# Swapping side chains on a minibinder for TsaB

The target, TsaB from Candidatus Saccharibacteria: MKLYLDTSTPQTILRLDETEYRIDLGNQLAEKLLQVLHQKLQENHADWTDISEITFMAGPGSFTGLRIGAAIVNTLADQLDIPLFKSTGEQVPVILPDYGRPANITPPKK

The starting design, a 68-residue minibinder: SEREYILRLIEEALRENGLSVDDVRRDYPEFQPSLVRIIRAPSSTPKEIEENVKIFVAVFASLVALTQ

In silico complex, binder last:
């Protein structure tokens, strides 16, 4: 199952294969995103281990939204040992959020 | 003492998710290297580090529960 996530706006876009959800998480993204992801997987008769790849919209967009989404997809991809892609199709070992013009200069070393 | 603070955050987050630090070190030796890599990726402030620790531990605990 392919997972697509876009947290660049207050409306989270989640797509499981061809099924798309638009979820208004707003200020509750950090507290609720993981639970909502798991819930939508179960609604599609799947669980975390059924995810075969992740694509993340790395920006530009909301600083807080991109940070939270990146942390979750980086953790999932690392722990499930699955490929991680930017929305451009580029495979990456870790998502580094693109906040637009010089918003954050503390990228990971690995 | 930032290291001691981060270690306390990790221990607290593990306990909140029903995980023992000793069991994680024994059964999941890759936990700490993964945590360090993930925590640093998007964060630049102490609050963001705290949030990233909680996110990582919550995801890890969820995945461990699936393999139990």

TsaB is the dimerization subunit of the tRNA threonylcarbamoyltransferase complex. The site on it was mostly helical, with a hydrophobic surface formed by Leu34, Trp48, Ala71, Ile72 and Leu76. Around these lay the charged Arg67 and Asp78, the polar Asn74, Thr75 and Gln79, and a loop carrying Val94 to Leu96. The binder laid its fourth helix across this surface, while its third helix reached the target near Asp78.

All structures and binding outcomes here were computed, not measured. Each mutant was made from, and compared with, the best design so far, called the template.

1. The predicted verdict on Ala41Trp + Val59Phe was a large loss. In the binder's third helix, Ala41 had only grazed the target's Val94, Leu96 and Thr106, while Val59 in the fourth had rested against the target's Leu34, Thr75 and Leu76. The mutant could not be placed reliably. Added bulk may have crowded the interface, but the pair did not separate the two swaps' effects.

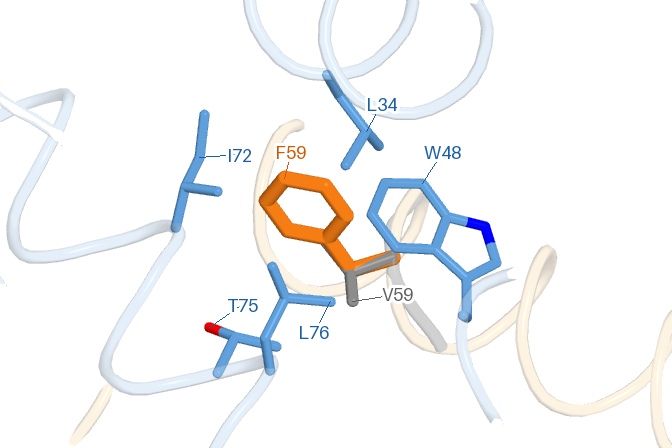
Val59Phe laid onto the template's pose, with the old side chain gray, the new one orange, and target Leu34, Trp48, Ile72, Thr75 and Leu76 blue. The close-ups each come from a single predicted structure, whose polar contacts are dashed; only those that persist from model to model count as bonds in the text.

2. For the Leu63Phe mutant, modelled binding was about the same as the template's. Leu63, in the binder's fourth helix, had touched the target's Trp48, Gln79 and Leu80. The ring met Leu34, Thr75, Leu76 and Gln79 instead, and the binder shifted, trading contacts elsewhere too. Gains and losses apparently cancelled, and the template stayed.

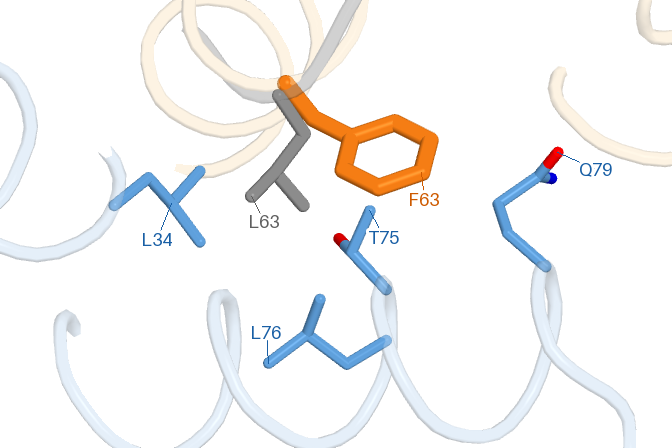
Leu63Phe near target Leu34, Thr75, Leu76 and Gln79, with the old binder laid onto the new pose.

3. Computationally, the binder carrying Ser62Gln + Leu63Phe bound far better, and it became the template. Ser62 had hydrogen-bonded to the target's Trp48, whereas the longer Gln62 bonded to the target's backbone at Ala30. The binder shifted, and its Phe63 settled against the target's Trp48, Leu76 and Gln79. Since Leu63Phe alone had been neutral, the glutamine made the difference here, perhaps by anchoring the helix. Whether it needed the phenylalanine was not tested.

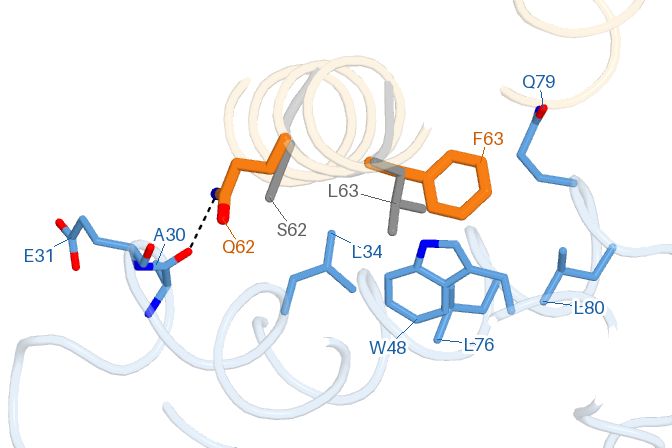
Ser62Gln + Leu63Phe near target Ala30, Trp48, Leu76 and Gln79, with the old binder laid onto the new pose.

4. With Leu66Tyr, predicted affinity was far lower than the template's. Leu66, near the end of the binder's fourth helix, had nestled against the target's Leu34 and Trp48. The mutant gave no dependable complex, suggesting that a long, rigid ring with a polar tip fitted this hydrophobic spot poorly.

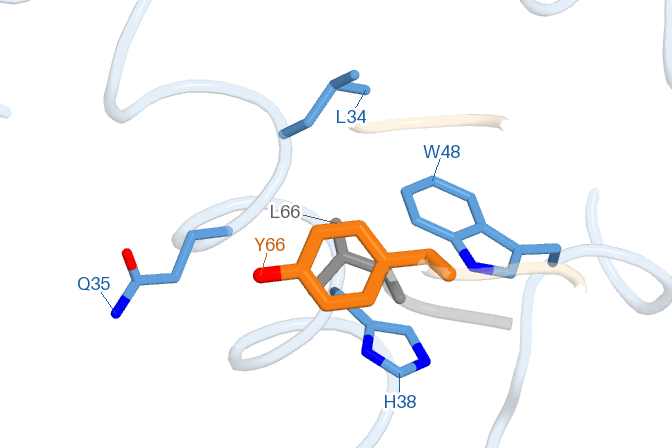
Leu66Tyr beside target Leu34, Gln35, His38 and Trp48.

5. Against the template, Ile55Leu + Leu66Phe was predicted to lose on binding. In the fourth helix, Leu55 kept isoleucine's contact with the target's Arg67 and added Ile68 and Ala71. The binder's Phe66 kept the target's Leu34 and Trp48 and added Gln35 and His38. These broader contacts did not explain the loss, and neither swap could be blamed alone.

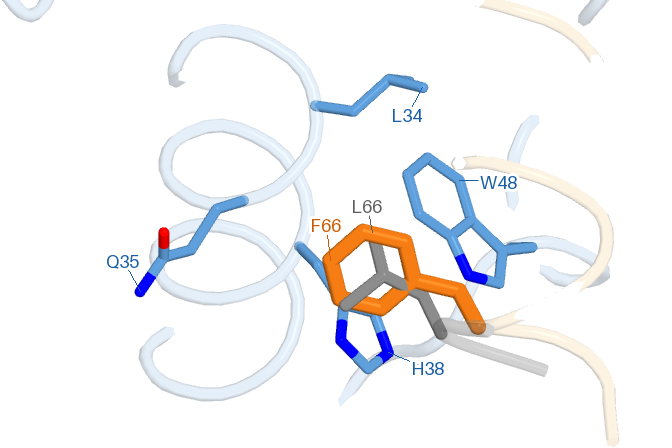
Leu66Phe beside target Leu34, Gln35, His38 and Trp48.

6. With Glu48Lys built in, the binder was expected to be a much looser partner. Glu48, early in the fourth helix, had only brushed the target's Arg67, yet the mutant had no convincing placement. Charges act at a distance, so replacing a negative side chain with a positive one plausibly turned attraction into repulsion.

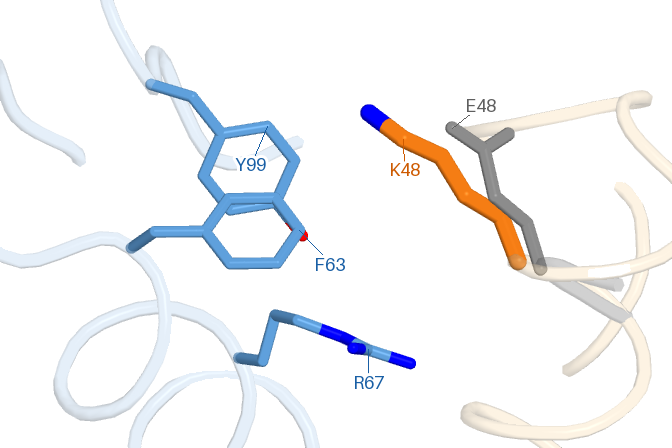
Glu48Lys laid onto the template's pose, near the target's Phe63, Arg67 and Tyr99.

7. The computed verdict on Phe63Ala was a heavy loss. The binder's ring had lain against the target's Trp48, Leu76 and Gln79, and without it no reliable complex emerged. Alanine's lone methyl group probably left that space unfilled.

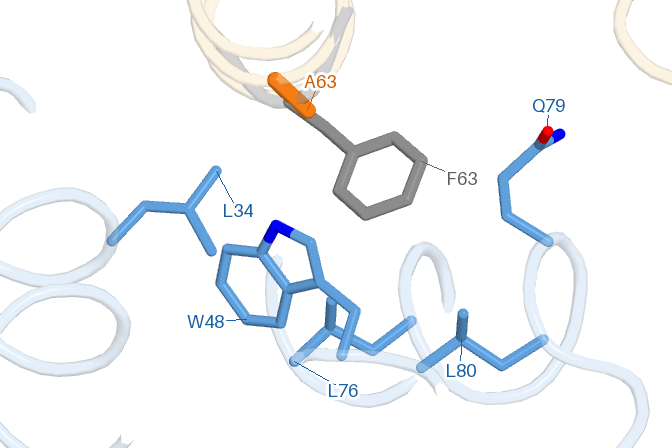
Phe63Ala laid onto the template's pose, near target Leu34, Trp48, Leu76, Gln79 and Leu80.

8. For Glu48Lys + Glu51Arg, the modelled interface was far worse. Glu51, a helical turn beyond the binder's Glu48, had leaned on the target's Arg67 and formed a salt bridge with it. With both positions positive, the binder's placement became uncertain, consistent with repulsion. Glu48Lys had already done great harm alone, however, so the cost of Glu51Arg remained unknown.

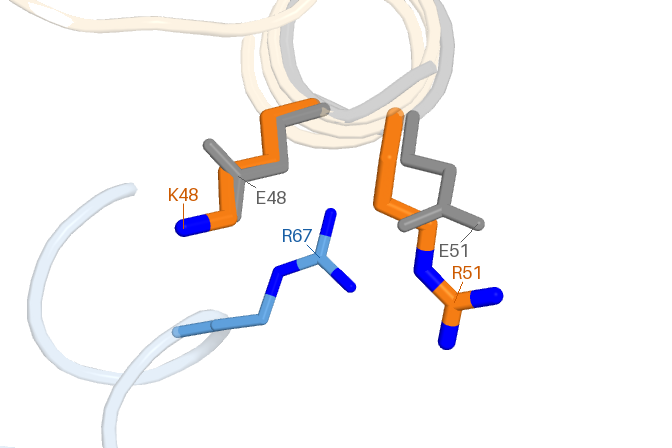
Glu48Lys + Glu51Arg laid onto the template's pose, near target Arg67.

9. In the calculations, the binder carrying Phe63Ile + Thr67Val bound far less favorably than the template. Phe63 had covered the target's Trp48, Leu76 and Gln79, while Thr67, at the binder's tip, had just reached Trp48. No trustworthy arrangement was found. Isoleucine may have been a poor substitute for a broad ring, though valine also removed a hydroxyl, and either could have mattered.

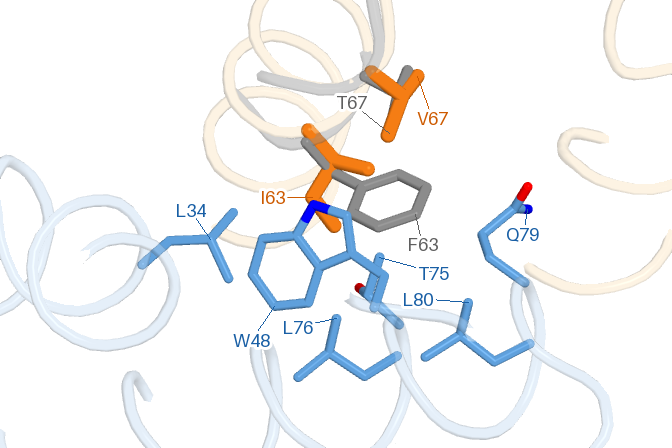
Phe63Ile + Thr67Val laid onto the template's pose, near target Trp48, Leu76, Gln79 and Leu80.

10. Glu48Trp + Leu66Ile had far lower predicted affinity than the template. One swap removed a negative charge near the target's Arg67. The other moved a side-chain branch closer to the backbone, where leucine had fitted against the target's Leu34 and Trp48. The mutant could not be positioned with confidence, and the two effects could not be untangled.

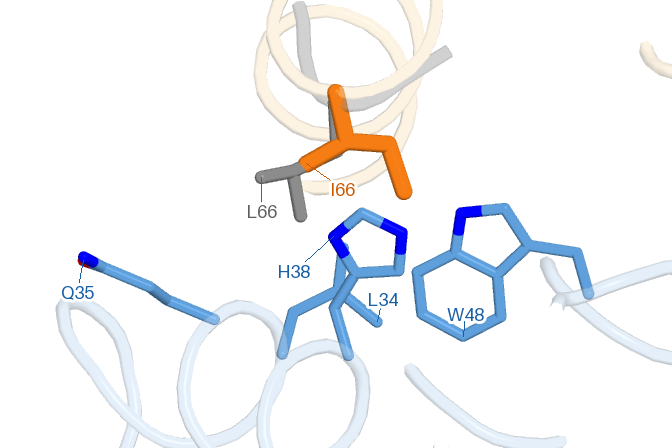
Leu66Ile laid onto the template's pose, near target Leu34, Gln35, His38 and Trp48.

11. Set against the template, Glu51Pro lost badly on computed binding. Proline could not replace the glutamate's salt bridge to the target's Arg67, and it lacks the backbone hydrogen that helps hold a helix together. Either problem might explain why no credible complex appeared.

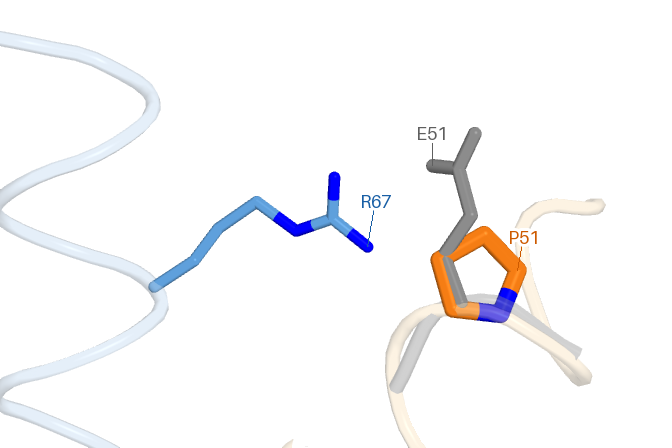
Glu51Pro laid onto the template's pose, near target Arg67.

12. Given Val59Phe alone, the binder was predicted to hold the target far more loosely. In this template, Val59 sat against the target's Ala71, Ile72 and Thr75, in the middle of the interface. The mutant's binding mode was unresolved, probably because the helices ran too close together to admit a ring.

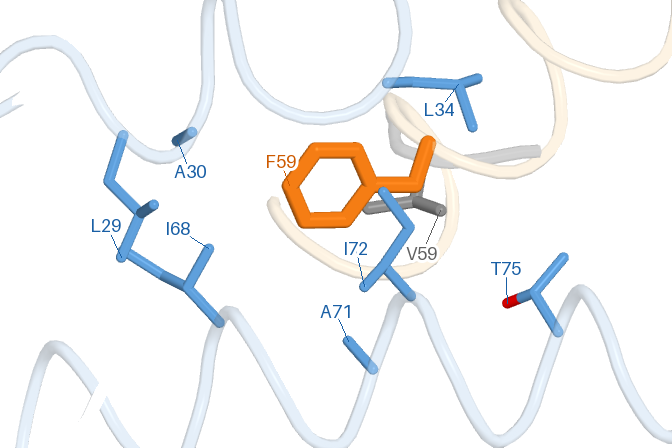
Val59Phe among target Leu34, Ile68, Ala71, Ile72 and Thr75.

13. The modelled verdict on Phe60Ser was a loss. Phe60, in the binder's fourth helix, had pressed against the target's Gln79, which serine hardly reached. The binder shifted, gaining contacts through its Pro42 and Glu48 but losing others through Ile55 and Phe56. The ring therefore seemed to help keep the helix seated.

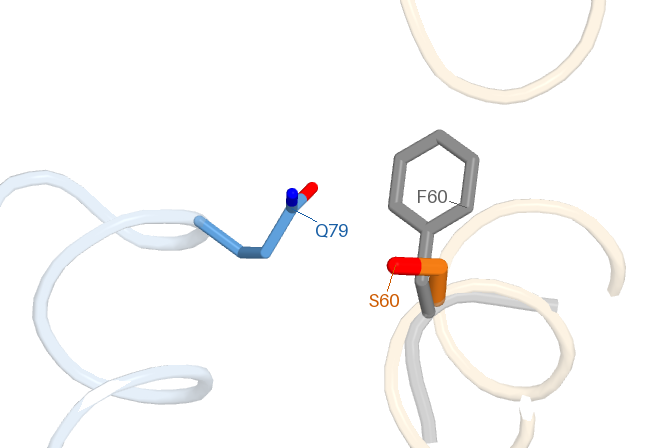
Phe60Ser beside target Gln79, with the old binder laid onto the new pose.

14. For the Phe63Gln mutant, predicted binding was far worse. Where the ring had met the target's Trp48, Leu76 and Gln79, glutamine offered a flexible, polar side chain, and no reliable fit resulted. Together with the alanine mutant, this suggested that the position needed hydrophobic bulk.

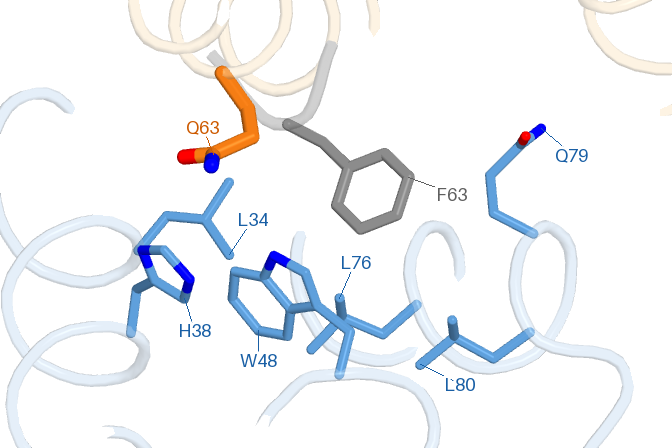
Phe63Gln laid onto the template's pose, near target Leu34, Trp48, Leu76 and Gln79.

15. Computationally, the binder carrying Thr67Phe compared very unfavorably with the template. Thr67 had made only glancing contact with the target's Trp48, too little to explain why the mutant could not be placed securely. One possibility was that the ring crowded the tryptophan.

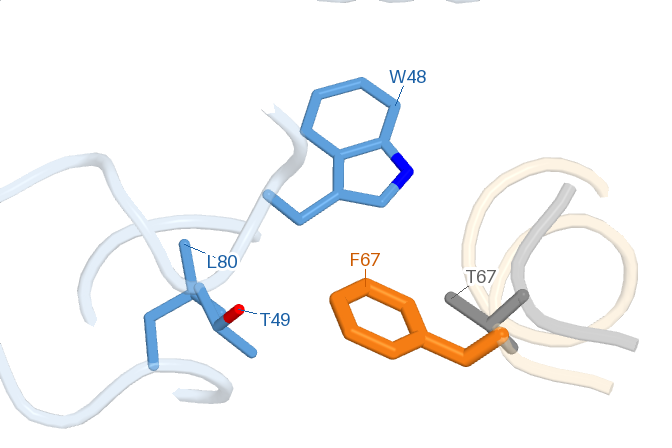
Thr67Phe beside target Trp48, Thr49 and Leu80.

16. With Phe56Tyr, predicted affinity was far higher, and this mutant became the template. Phe56, midway along the binder's fourth helix, had rested on the target's Ala71 and Asn74. Tyrosine kept both contacts and added a hydrogen bond to Asn74, while the binder's Leu66 picked up the target's His38. The gain plausibly came from pairing with a polar neighbor without giving up the ring's fit.

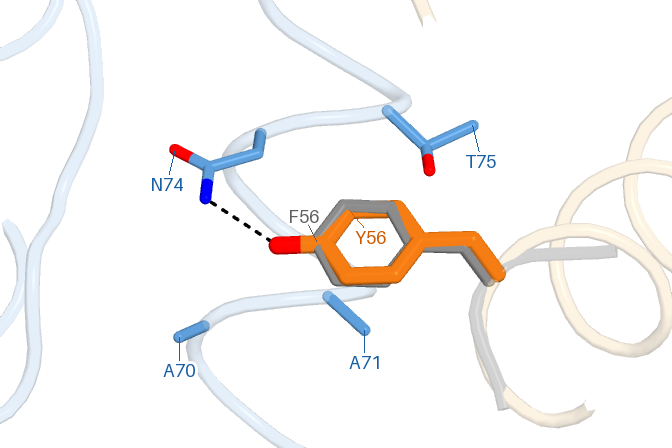
Phe56Tyr beside target Ala70, Ala71, Asn74 and Thr75.

17. Against that template, Pro42Val was predicted to win on binding, and it was kept. Pro42, in the binder's third helix, had skimmed the target's Leu96. Valine lightly touched Asn74, Val94, Ile95 and Leu96. Elsewhere, the binder's Ile38 and Leu66 gained the target's Asp78 and Gln35, respectively. Valine's faint contacts explained little by themselves, so removing proline may also have let the helix settle.

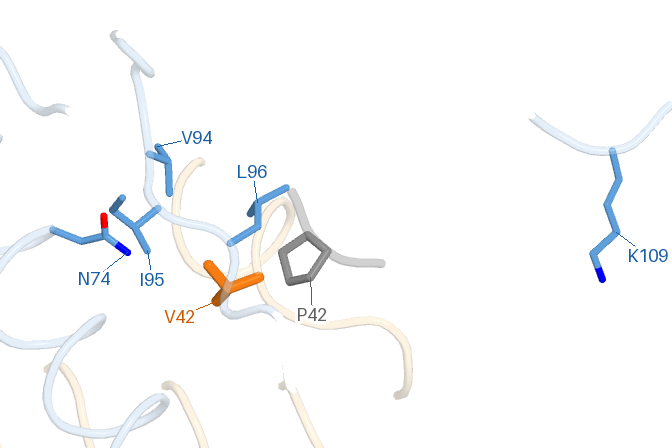
Pro42Val beside target Asn74, Val94, Ile95 and Leu96.

The best design overall carried Pro42Val + Phe56Tyr + Ser62Gln + Leu63Phe. Its interface was modelled with confidence, and its predicted binding ranked far above the start's.

Its sequence: SEREYILRLIEEALRENGLSVDDVRRDYPEFQPSLVRIIRAVSSTPKEIEENVKIYVAVFAQFVALTQ

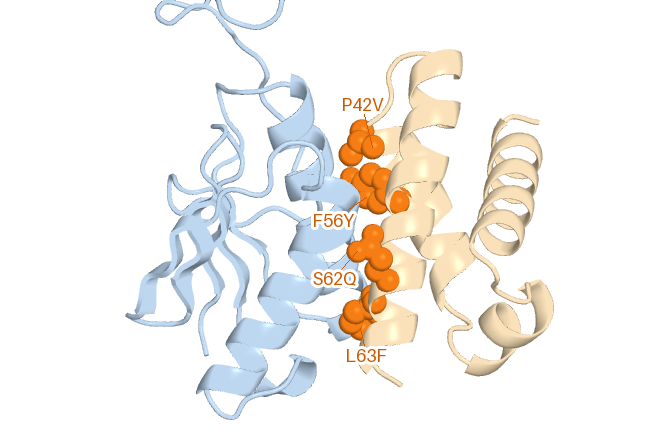
The whole final complex, with the target pale blue, the binder pale orange, and the side chains that differ from the start as orange spheres.

The predictions favored a binder whose fourth helix carried most of the interface, with hydrophobic side chains sized to each spot. That meant a compact Val59 against the target's Ala71, Ile72 and Thr75, Phe60 against its Gln79, and Leu66 beside its Leu34 and Trp48. Binder position 63 needed hydrophobic bulk, with leucine and phenylalanine comparable in the starting design.

Around that core, they favored matched polar partners: the binder's Tyr56 for the target's Asn74, and its Gln62, alongside Phe63, for the target's Ala30 backbone. The target's Arg67 was best met by negative charge, from Glu51 in a salt bridge and Glu48 nearby. In the final model, the binder's Ser34 and Thr67 also hydrogen-bonded to the target's Asp78 and Trp48, respectively, and valine was preferred to proline at binder position 42.

The changes to avoid in the binder, by these predictions, were positive charge facing the target's Arg67, proline at 51, aromatic rings at 59, 66 or 67, and small or polar replacements at 60 and 63.